Antibody variants against a Cytophagia carboxypeptidase regulatory-like domain-containing protein

The binder covers a surface of loops and neighboring strands, where exposed leucine and isoleucine side chains lie among polar and charged ones. This surface belongs to a carboxypeptidase regulatory-like domain-containing protein from Cytophagia, and the binder is an antibody Fv. All structures and outcomes here are predictions, with no measurements behind them.

Target: MKRLLMIVLLAGAAMAMPNEAEAQIFSTKLRLTVLDELGNIVKGAEVALYKTEADYAREENPVQEPMLTDQKGRVTFKKLTPMSYWVVVRKGDKDNAGGGEIVSKLEEGKLNKANVVISDGL

Starting design: VH: QVQLVQSGAEVKKPGSSVKVSCKASGYTFESHALHWVRQAPGQGLEWIGVIMILLDFTAYNQKFKGRATITADKSTSTAYMELSSLRSEDTAVYYCARNPNEDDPKGNGMGVWGQGTLVTVSS VL: QIQLTQSPSSLSASVGDRVTITCSASSSVKYIYWYQQKPGKAPKAWIYKASNLVSGVPSRFSGSGSGTDYTLTISSLQPEDFATYYCQQITFNSATFGGGTKVEIK

This is the structural model for those sequences.
């Protein structure tokens, strides 16, 4: 239950900082599309994001709950900090080792898009 | 069940173009790459190109680059291959074929093929 | 740019014979696929990822190999096995077929 609250405080300073009431007009998002080596989309792949190489290597402390790719092979993580992320994608015996492990620093307030390839590691 | 149904046979004159259609059913059309392959009479299989429909990405055998155009219409689940500047050596059966998916049953998932479209180029 | 050379281009064999078809790649490939084609019909997927039989393919068929050299073997040829067999290398942006091997009745 959220009402639009318009508060006019002492002008300039308070109004120049649309912070806690109107913060984050645009979310920083990352959409990942998961593909196999033949270019087919991969449904039901588990995707996790990590802030650090250490967390990624241990697969601990994901930034949000891991998500499964949808019917278009996609997941969208929302409300992300605009930084680089390490990515783990798994489906059965396939993973993304060598197929896109780091997403470059996200552009703040935008939908960022990347593709990740999974393979059986032969 | 997964099906690829192609348009009917065509007779064309040299120098003209042909556009073959391939209608998909029984699966999510965007989920698989779709290939075009041809076979001249008494000859082997020759790859023309591929479309990754979700990404709108195409790649072609260099032999056909500049003459072949592969497109897809997501609203009708239909792919197209157009070959221009036809010559007599383009007489062939043209096939569309879907890539396998790791999640598909293995029976028909590998290389589901259309029935083929005979294109005859003659003067 | 991968080229696939199949051998032999044709062979004649009797029912019950062991048949071996080879497919040699010009450079190392990760996966070879095999197709069976009968006259007037579209090709059928037969073996995927070098050694896995497509559902419904009889167990007398087998595939093996790695790197550049691959084989398809029929342990005891049956009347329904007379066809042309193609190997294929395929990636997300390319595909190459071998020239085919026609297996004929002797």
């Amino acid at each position: 239950m959220k009402r639009l609250l318009m508060i006019v405080l002492l002008a300039g300073a308070a109004m120049a900082m649309p912070n806690e009431a109107e913060a984050q007009i645009f979310s920083t998002k990352l959409r990942l599309t998961v593909l196999d080596e033949l270019g087919n989309i991969v449904k039901g792949a588990e995707v996790a994001l990590y802030k650090t190489e250490a967390d990624y290597a241990r697969e601990e402390n994901p930034v949000q709950e891991p998500m499964l790719t949808d019917q278009k092979g996609r997941v969208t993580f929302k409300k992300l900090t605009p930084m680089s992320y390490w990515v783990v994608v798994r489906k059965g015996d396939k993973d993304n080792a060598g197929g896109g492990e780091i997403v470059s620093k996200l552009e703040e307030g935008k939908l960022n898009k990347a593709n990740v390839v999974i393979s059986d590691g032969l | 069940q997964v099906q690829l149904v192609q348009s009917g046979a065509e007779v064309k004159k040299p120098g003209s173009s042909v556009k073959v259609s391939c209608k998909a059913s029984g699966y999510t059309f965007e989920s698989h790459a779709l290939h075009w392959v041809r076979q001249a009479p008494g000859q082997g299989l020759e790859w023309i190109g591929v479309i990754m429909i979700l990404l709108d990405f195409t790649a072609y055998n260099q032999k056909f680059k500049g003459r072949a155009t592969i497109t897809a219409d997501k609203s009708t689940s239909t792919a197209y291959m157009e070959l221009s500047s036809l010559r007599s050596e383009d007489t062939a059966v043209y096939y569309c074929a879907r890539n396998p998916n790791e999640d598909d049953p293995k029976g028909n998932g590998m290389g589901v093929w259309g029935q083929g479209t005979l294109v005859t180029v003659s003067s | 740019q991968i080229q696939l050379t199949q051998s032999p281009s044709s062979l004649s064999a009797s029912v019950g014979d062991r048949v071996t078809i080879t497919c040699s790649a010009s450079s190392s490939v990760k996966y070879i696929y095999w197709y069976q084609q009968k006259p007037g019909k579209a090709p059928k997927a037969w073996i995927y990822k070098a050694s896995n039989l497509v559902s419904g393919v009889p167990s007398r068929f087998s595939g093996s190999g790695s790197g550049t050299d691959y084989t398809l073997t029929i342990s005891s040829l049956q009347p329904e096995d007379f066809a042309t067999y193609y190997c294929q290398q395929i990636t997300f942006n390319s595909a190459t077929f071998g020239g085919g091997t026609k297996v004929e009745i002797k």

Binder residues are marked heavy or light and numbered sequentially along each chain. Each candidate is made from the running best and compared with it.

What does heavy D103->M + light Y31->F + light F92->G do? Heavy D103 forms a salt bridge with target K91, light Y31 hydrogen-bonds to target D120, and light F92 rests against target L38. The candidate ranks lower and is dropped. Methionine still touches target K91 but has no charge, phenylalanine loses the hydrogen bond, and glycine keeps only an existing backbone bond to target E37. Any of these losses could be responsible.

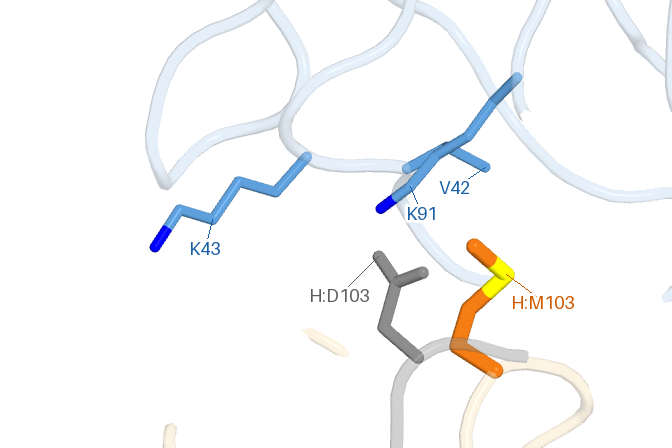
Heavy D103->M near target V42, K43 and K91, with the old side chain gray, the new one orange and target residues blue. Throughout, dashed lines are the polar contacts of just the one model drawn; the text goes by what most predictions agree on, which may be fewer bonds.

How does light F92->I fare? This CDR-L3 phenylalanine contacts target L38 while its backbone bonds to that of target E37. The mutation is computed to be favorable and enters the running best. Isoleucine keeps the backbone bond and lies against target E37 and G39, suggesting that its compact, branched shape fits this loop better than a ring.

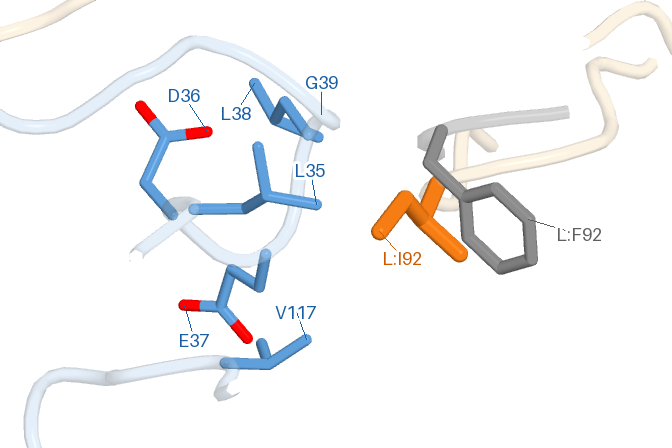
Light F92->I beside target residues L35 through G39 and V117.

What follows from heavy N99->S? The asparagine, in CDR-H3, touches target L38 and hydrogen-bonds to its backbone. The candidate ranks about level, so asparagine stays. Serine makes the same kind of bond, which suggests that a small polar side chain is enough here.

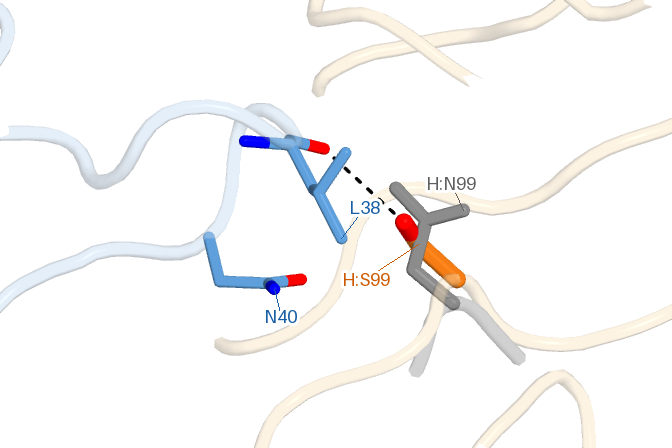
Heavy N99->S beside target L38 and N40.

What about heavy T28->R + heavy L55->I + light Y31->F? Heavy T28 has no lasting target contact, heavy L55 touches target N115, and light Y31 bonds to target D120. The ranking hardly moves, and none is kept. Arginine only grazes target Q71 and isoleucine adds target T33, while target D120 loses both the tyrosine's hydrogen bond and its salt bridge with light K49. Gains and losses may cancel.

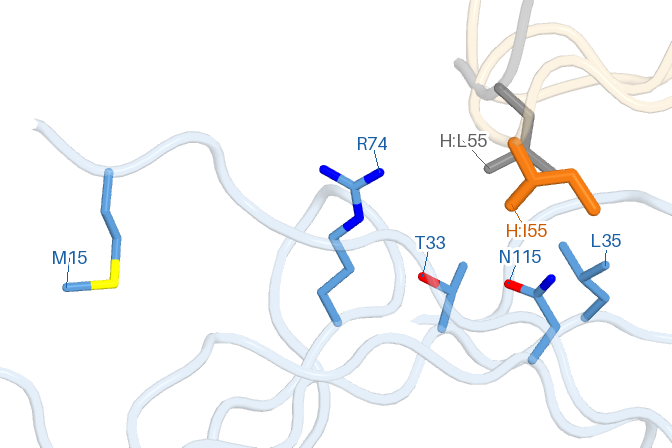
Heavy L55->I among target T33, L35, R74 and N115.

Does heavy N101->T change anything? This CDR-H3 asparagine only brushes target N40. The mutation is computed to be about neutral and is left out. Threonine is just as loosely engaged, so neither side chain seems to contribute much.

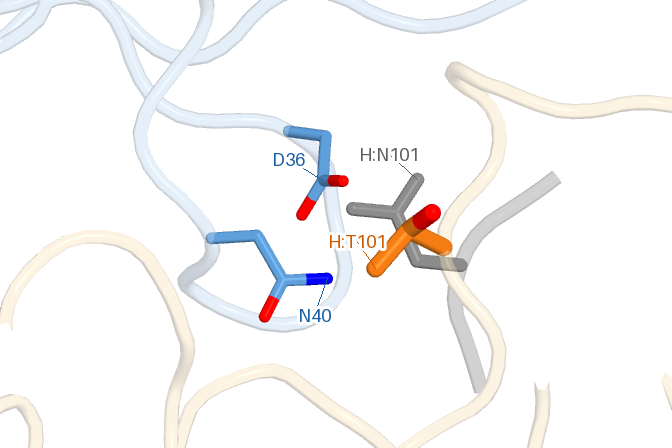
Heavy N101->T near target D36 and N40.

Where does heavy S31->G + heavy L55->Y + light Y31->N land? Heavy S31, in CDR-H1, lies against target I41, with a hydrogen bond between their backbones. Heavy L55 meets target N115, and light Y31 bonds to target D120. The combination is computed to be unfavorable and is discarded. Both hydrogen bonds disappear, the new tyrosine contacts target L35, and nearby heavy residues lose contacts with target G39, N40 and I41. A more flexible glycine or a bulkier tyrosine might loosen the fit, but neither is tested alone.

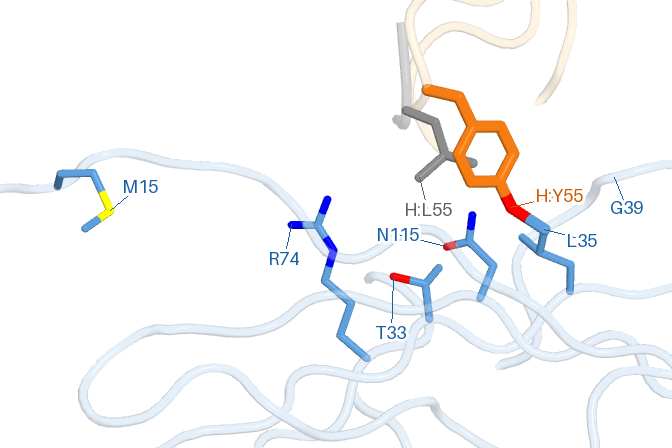
Heavy L55->Y among target T33, L35, G39 and N115.

What happens with heavy E102->W? In the running best, this CDR-H3 glutamate makes only faint contact with target K94. The candidate ranks about the same and is not adopted. Tryptophan reaches target L38, but the added nonpolar contact apparently brings no net benefit.

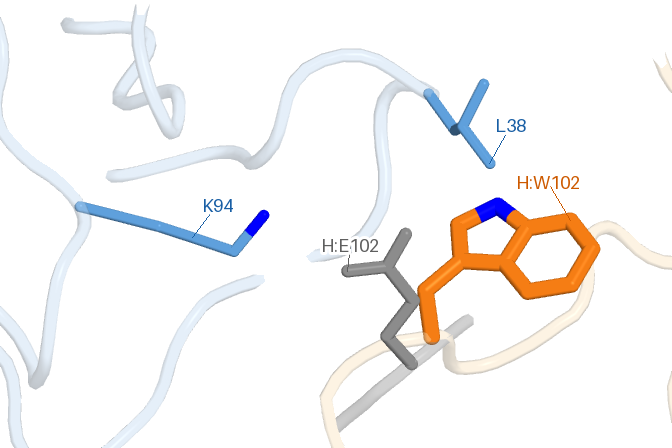
Heavy E102->W with target L38 and K94.

How does the design respond to heavy N99->R? The asparagine sits against target L38 and bonds to its backbone. This candidate ranks far lower and is rejected. The arginine cannot be placed reliably, so there are no contacts to explain the result. Since serine is tolerated, a plausible inference is that a long, charged side chain lacks room.

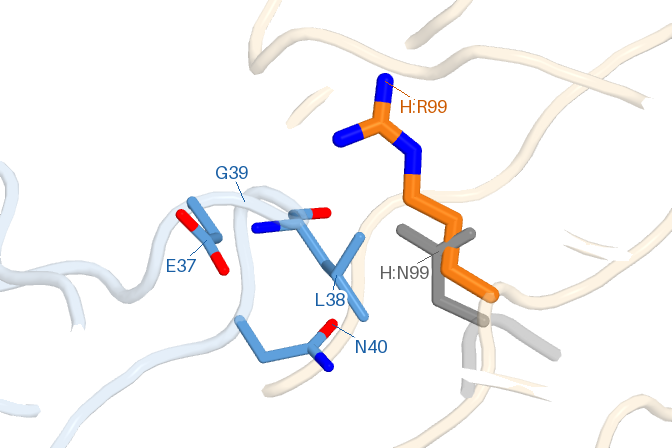
Heavy N99->R beside target E37, L38, G39 and N40.

What is the effect of light K30->A? This CDR-L1 lysine forms salt bridges with target E37 and D120 and leans on target E37 and L122. The mutation is computed to be unfavorable, so lysine remains. Alanine makes no lasting contact, and probably lacks both the reach and the charge for this acidic patch.

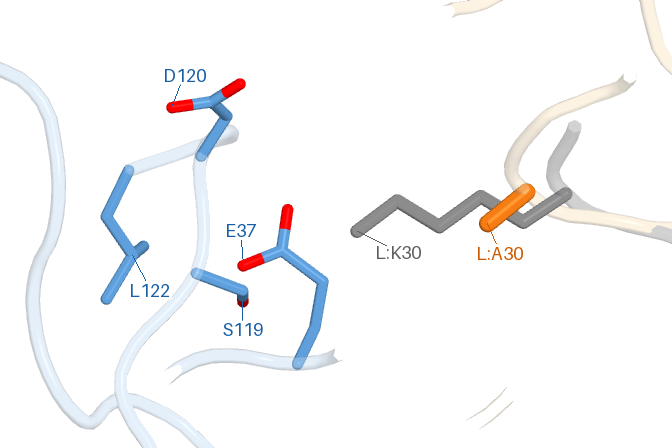
Light K30->A near target E37, S119, D120 and L122.

What comes of heavy N99->F + heavy D103->W + light I92->V? Heavy N99 bonds to target L38, heavy D103 now has no stable partner, and light I92 touches target E37 and G39. The candidate ranks far lower and is set aside. Tryptophan hydrogen-bonds to target D36 and spreads over target V42, K91, K94 and I118. However, the binder shifts, phenylalanine finds no stable contact, and hydrogen bonds to target E37, L38 and N40 are lost. Bulk at heavy 99 is a reasonable suspect, given the arginine result, though the mutations cannot be separated.

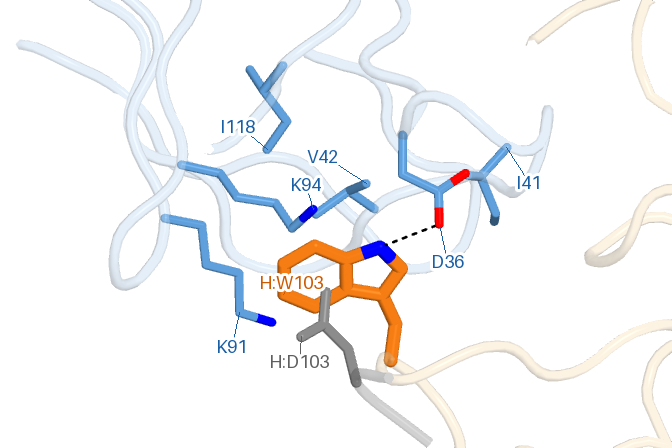
Heavy D103->W among target D36, V42, K91, K94 and I118.

How does heavy P100->T compare? The CDR-H3 proline touches target L38, and its backbone bonds to target N40. The candidate ranks higher and becomes the running best. Threonine preserves the backbone bond, while heavy H32 gains a hydrogen bond to target N40 and heavy A33 settles against target G39. Removing proline's rigid ring may let the neighboring loops seat better, outweighing some lost packing against target E37 and L38.

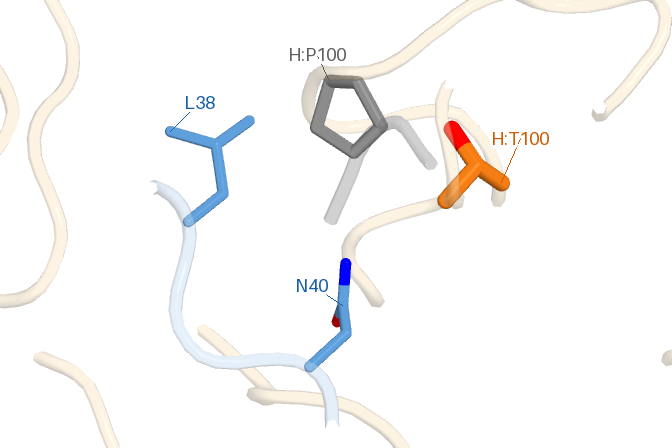
Heavy P100->T beside target L38 and N40.

What does heavy L55->I do by itself? This CDR-H2 leucine contacts target N115. The ranking is essentially unchanged, and the running best stands. Isoleucine again adds target T33, but that contact alone appears to count for little.

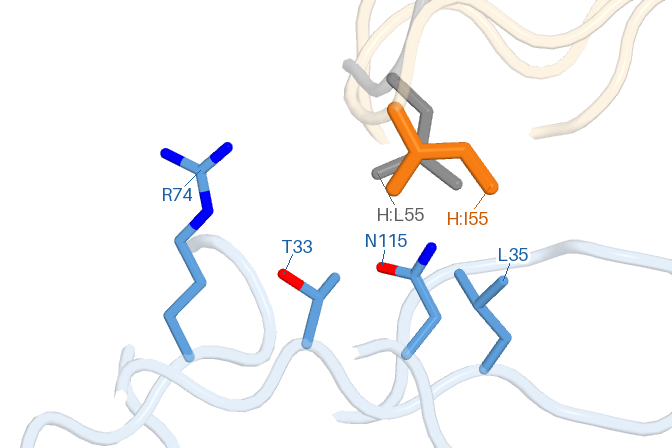
Heavy L55->I with target T33, L35, R74 and N115.

And heavy M52->I + heavy L54->I + heavy L55->I? All lie in CDR-H2, where heavy M52 touches target G39, heavy L54 meets target I41, K72 and R74, and heavy L55 meets target N115. The set is computed to be favorable and is carried forward whole. The old contacts persist, heavy I52 adds target L35, and heavy I54 and I55 both reach target T33. The backbone of heavy I54 also bonds to target R74. Side chains that branch near the backbone may fit these strands more closely. Because heavy L55->I is neutral alone, the gain probably needs at least one of the other mutations.

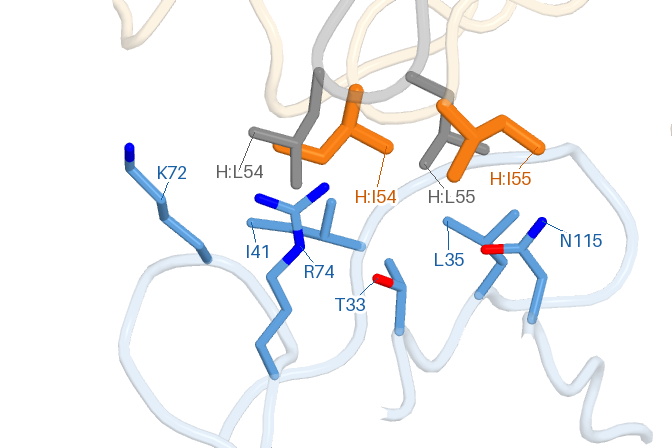
Heavy L54->I + heavy L55->I among target T33, L35, I41, K72, R74 and N115.

What results from heavy A33->M? This CDR-H1 alanine lies against target G39, with its backbone bonded to target N40. The candidate ranks lower, so alanine is retained. Methionine touches target L38 and G39, but the backbone bond is gone, heavy I52 leaves target G39, and heavy N99 loses its bond to target L38. The longer side chain likely crowds its neighbors.

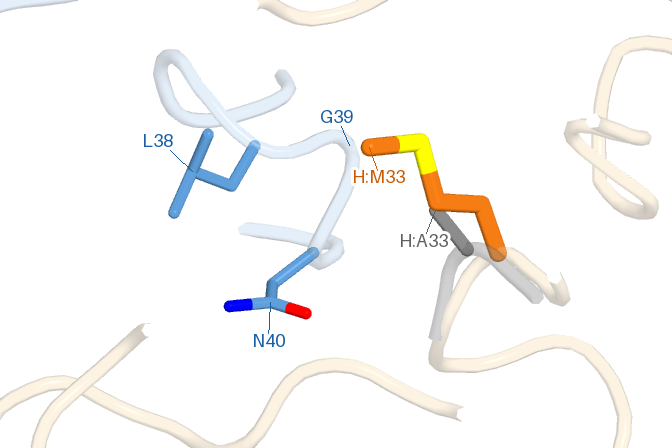
Heavy A33->M beside target L38, G39 and N40.

Which design is best overall? It carries heavy M52->I + heavy L54->I + heavy L55->I + heavy P100->T + light F92->I. It ranks far higher than the start, and its interface is predicted with confidence.

Final design: VH: QVQLVQSGAEVKKPGSSVKVSCKASGYTFESHALHWVRQAPGQGLEWIGVIIIIIDFTAYNQKFKGRATITADKSTSTAYMELSSLRSEDTAVYYCARNTNEDDPKGNGMGVWGQGTLVTVSS VL: QIQLTQSPSSLSASVGDRVTITCSASSSVKYIYWYQQKPGKAPKAWIYKASNLVSGVPSRFSGSGSGTDYTLTISSLQPEDFATYYCQQITINSATFGGGTKVEIK

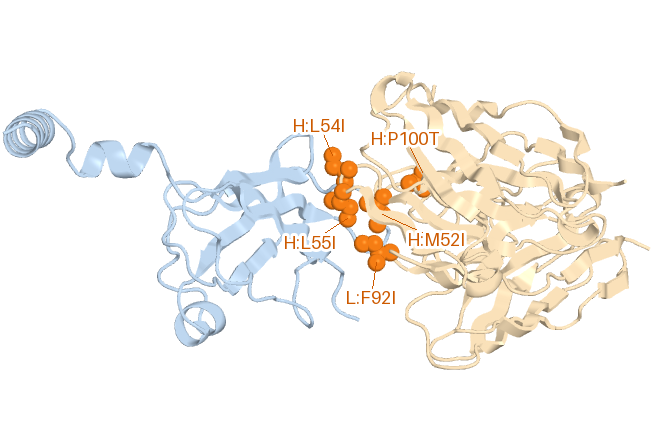
The whole final complex, with the target pale blue, the binder pale orange and side chains that differ from the start as orange spheres.

What does this target want from a binder? The predictions favor a close fit around the target loop from E37 to I41, held by backbone hydrogen bonds from heavy S31, heavy A33, heavy T100 and light I92. They favor a small side chain at heavy 33, a small polar one at heavy 99, threonine over proline at heavy 100, and isoleucine over phenylalanine at light 92.

Beside that loop, the predictions favor isoleucines at heavy 52, 54 and 55 as a group, covering target T33, L35 and their neighbors. The acidic target residues E37 and D120 suit a long, positive side chain at light 30. The hydroxyl of light Y31 may also help there, although it is never changed alone.

The changes to avoid, on these predictions, are bulk at heavy 33 or 99 and removal of the lysine at light 30. Extra nonpolar contact does not ensure a higher rank, particularly when hydrogen bonds to the central target loop are lost along the way.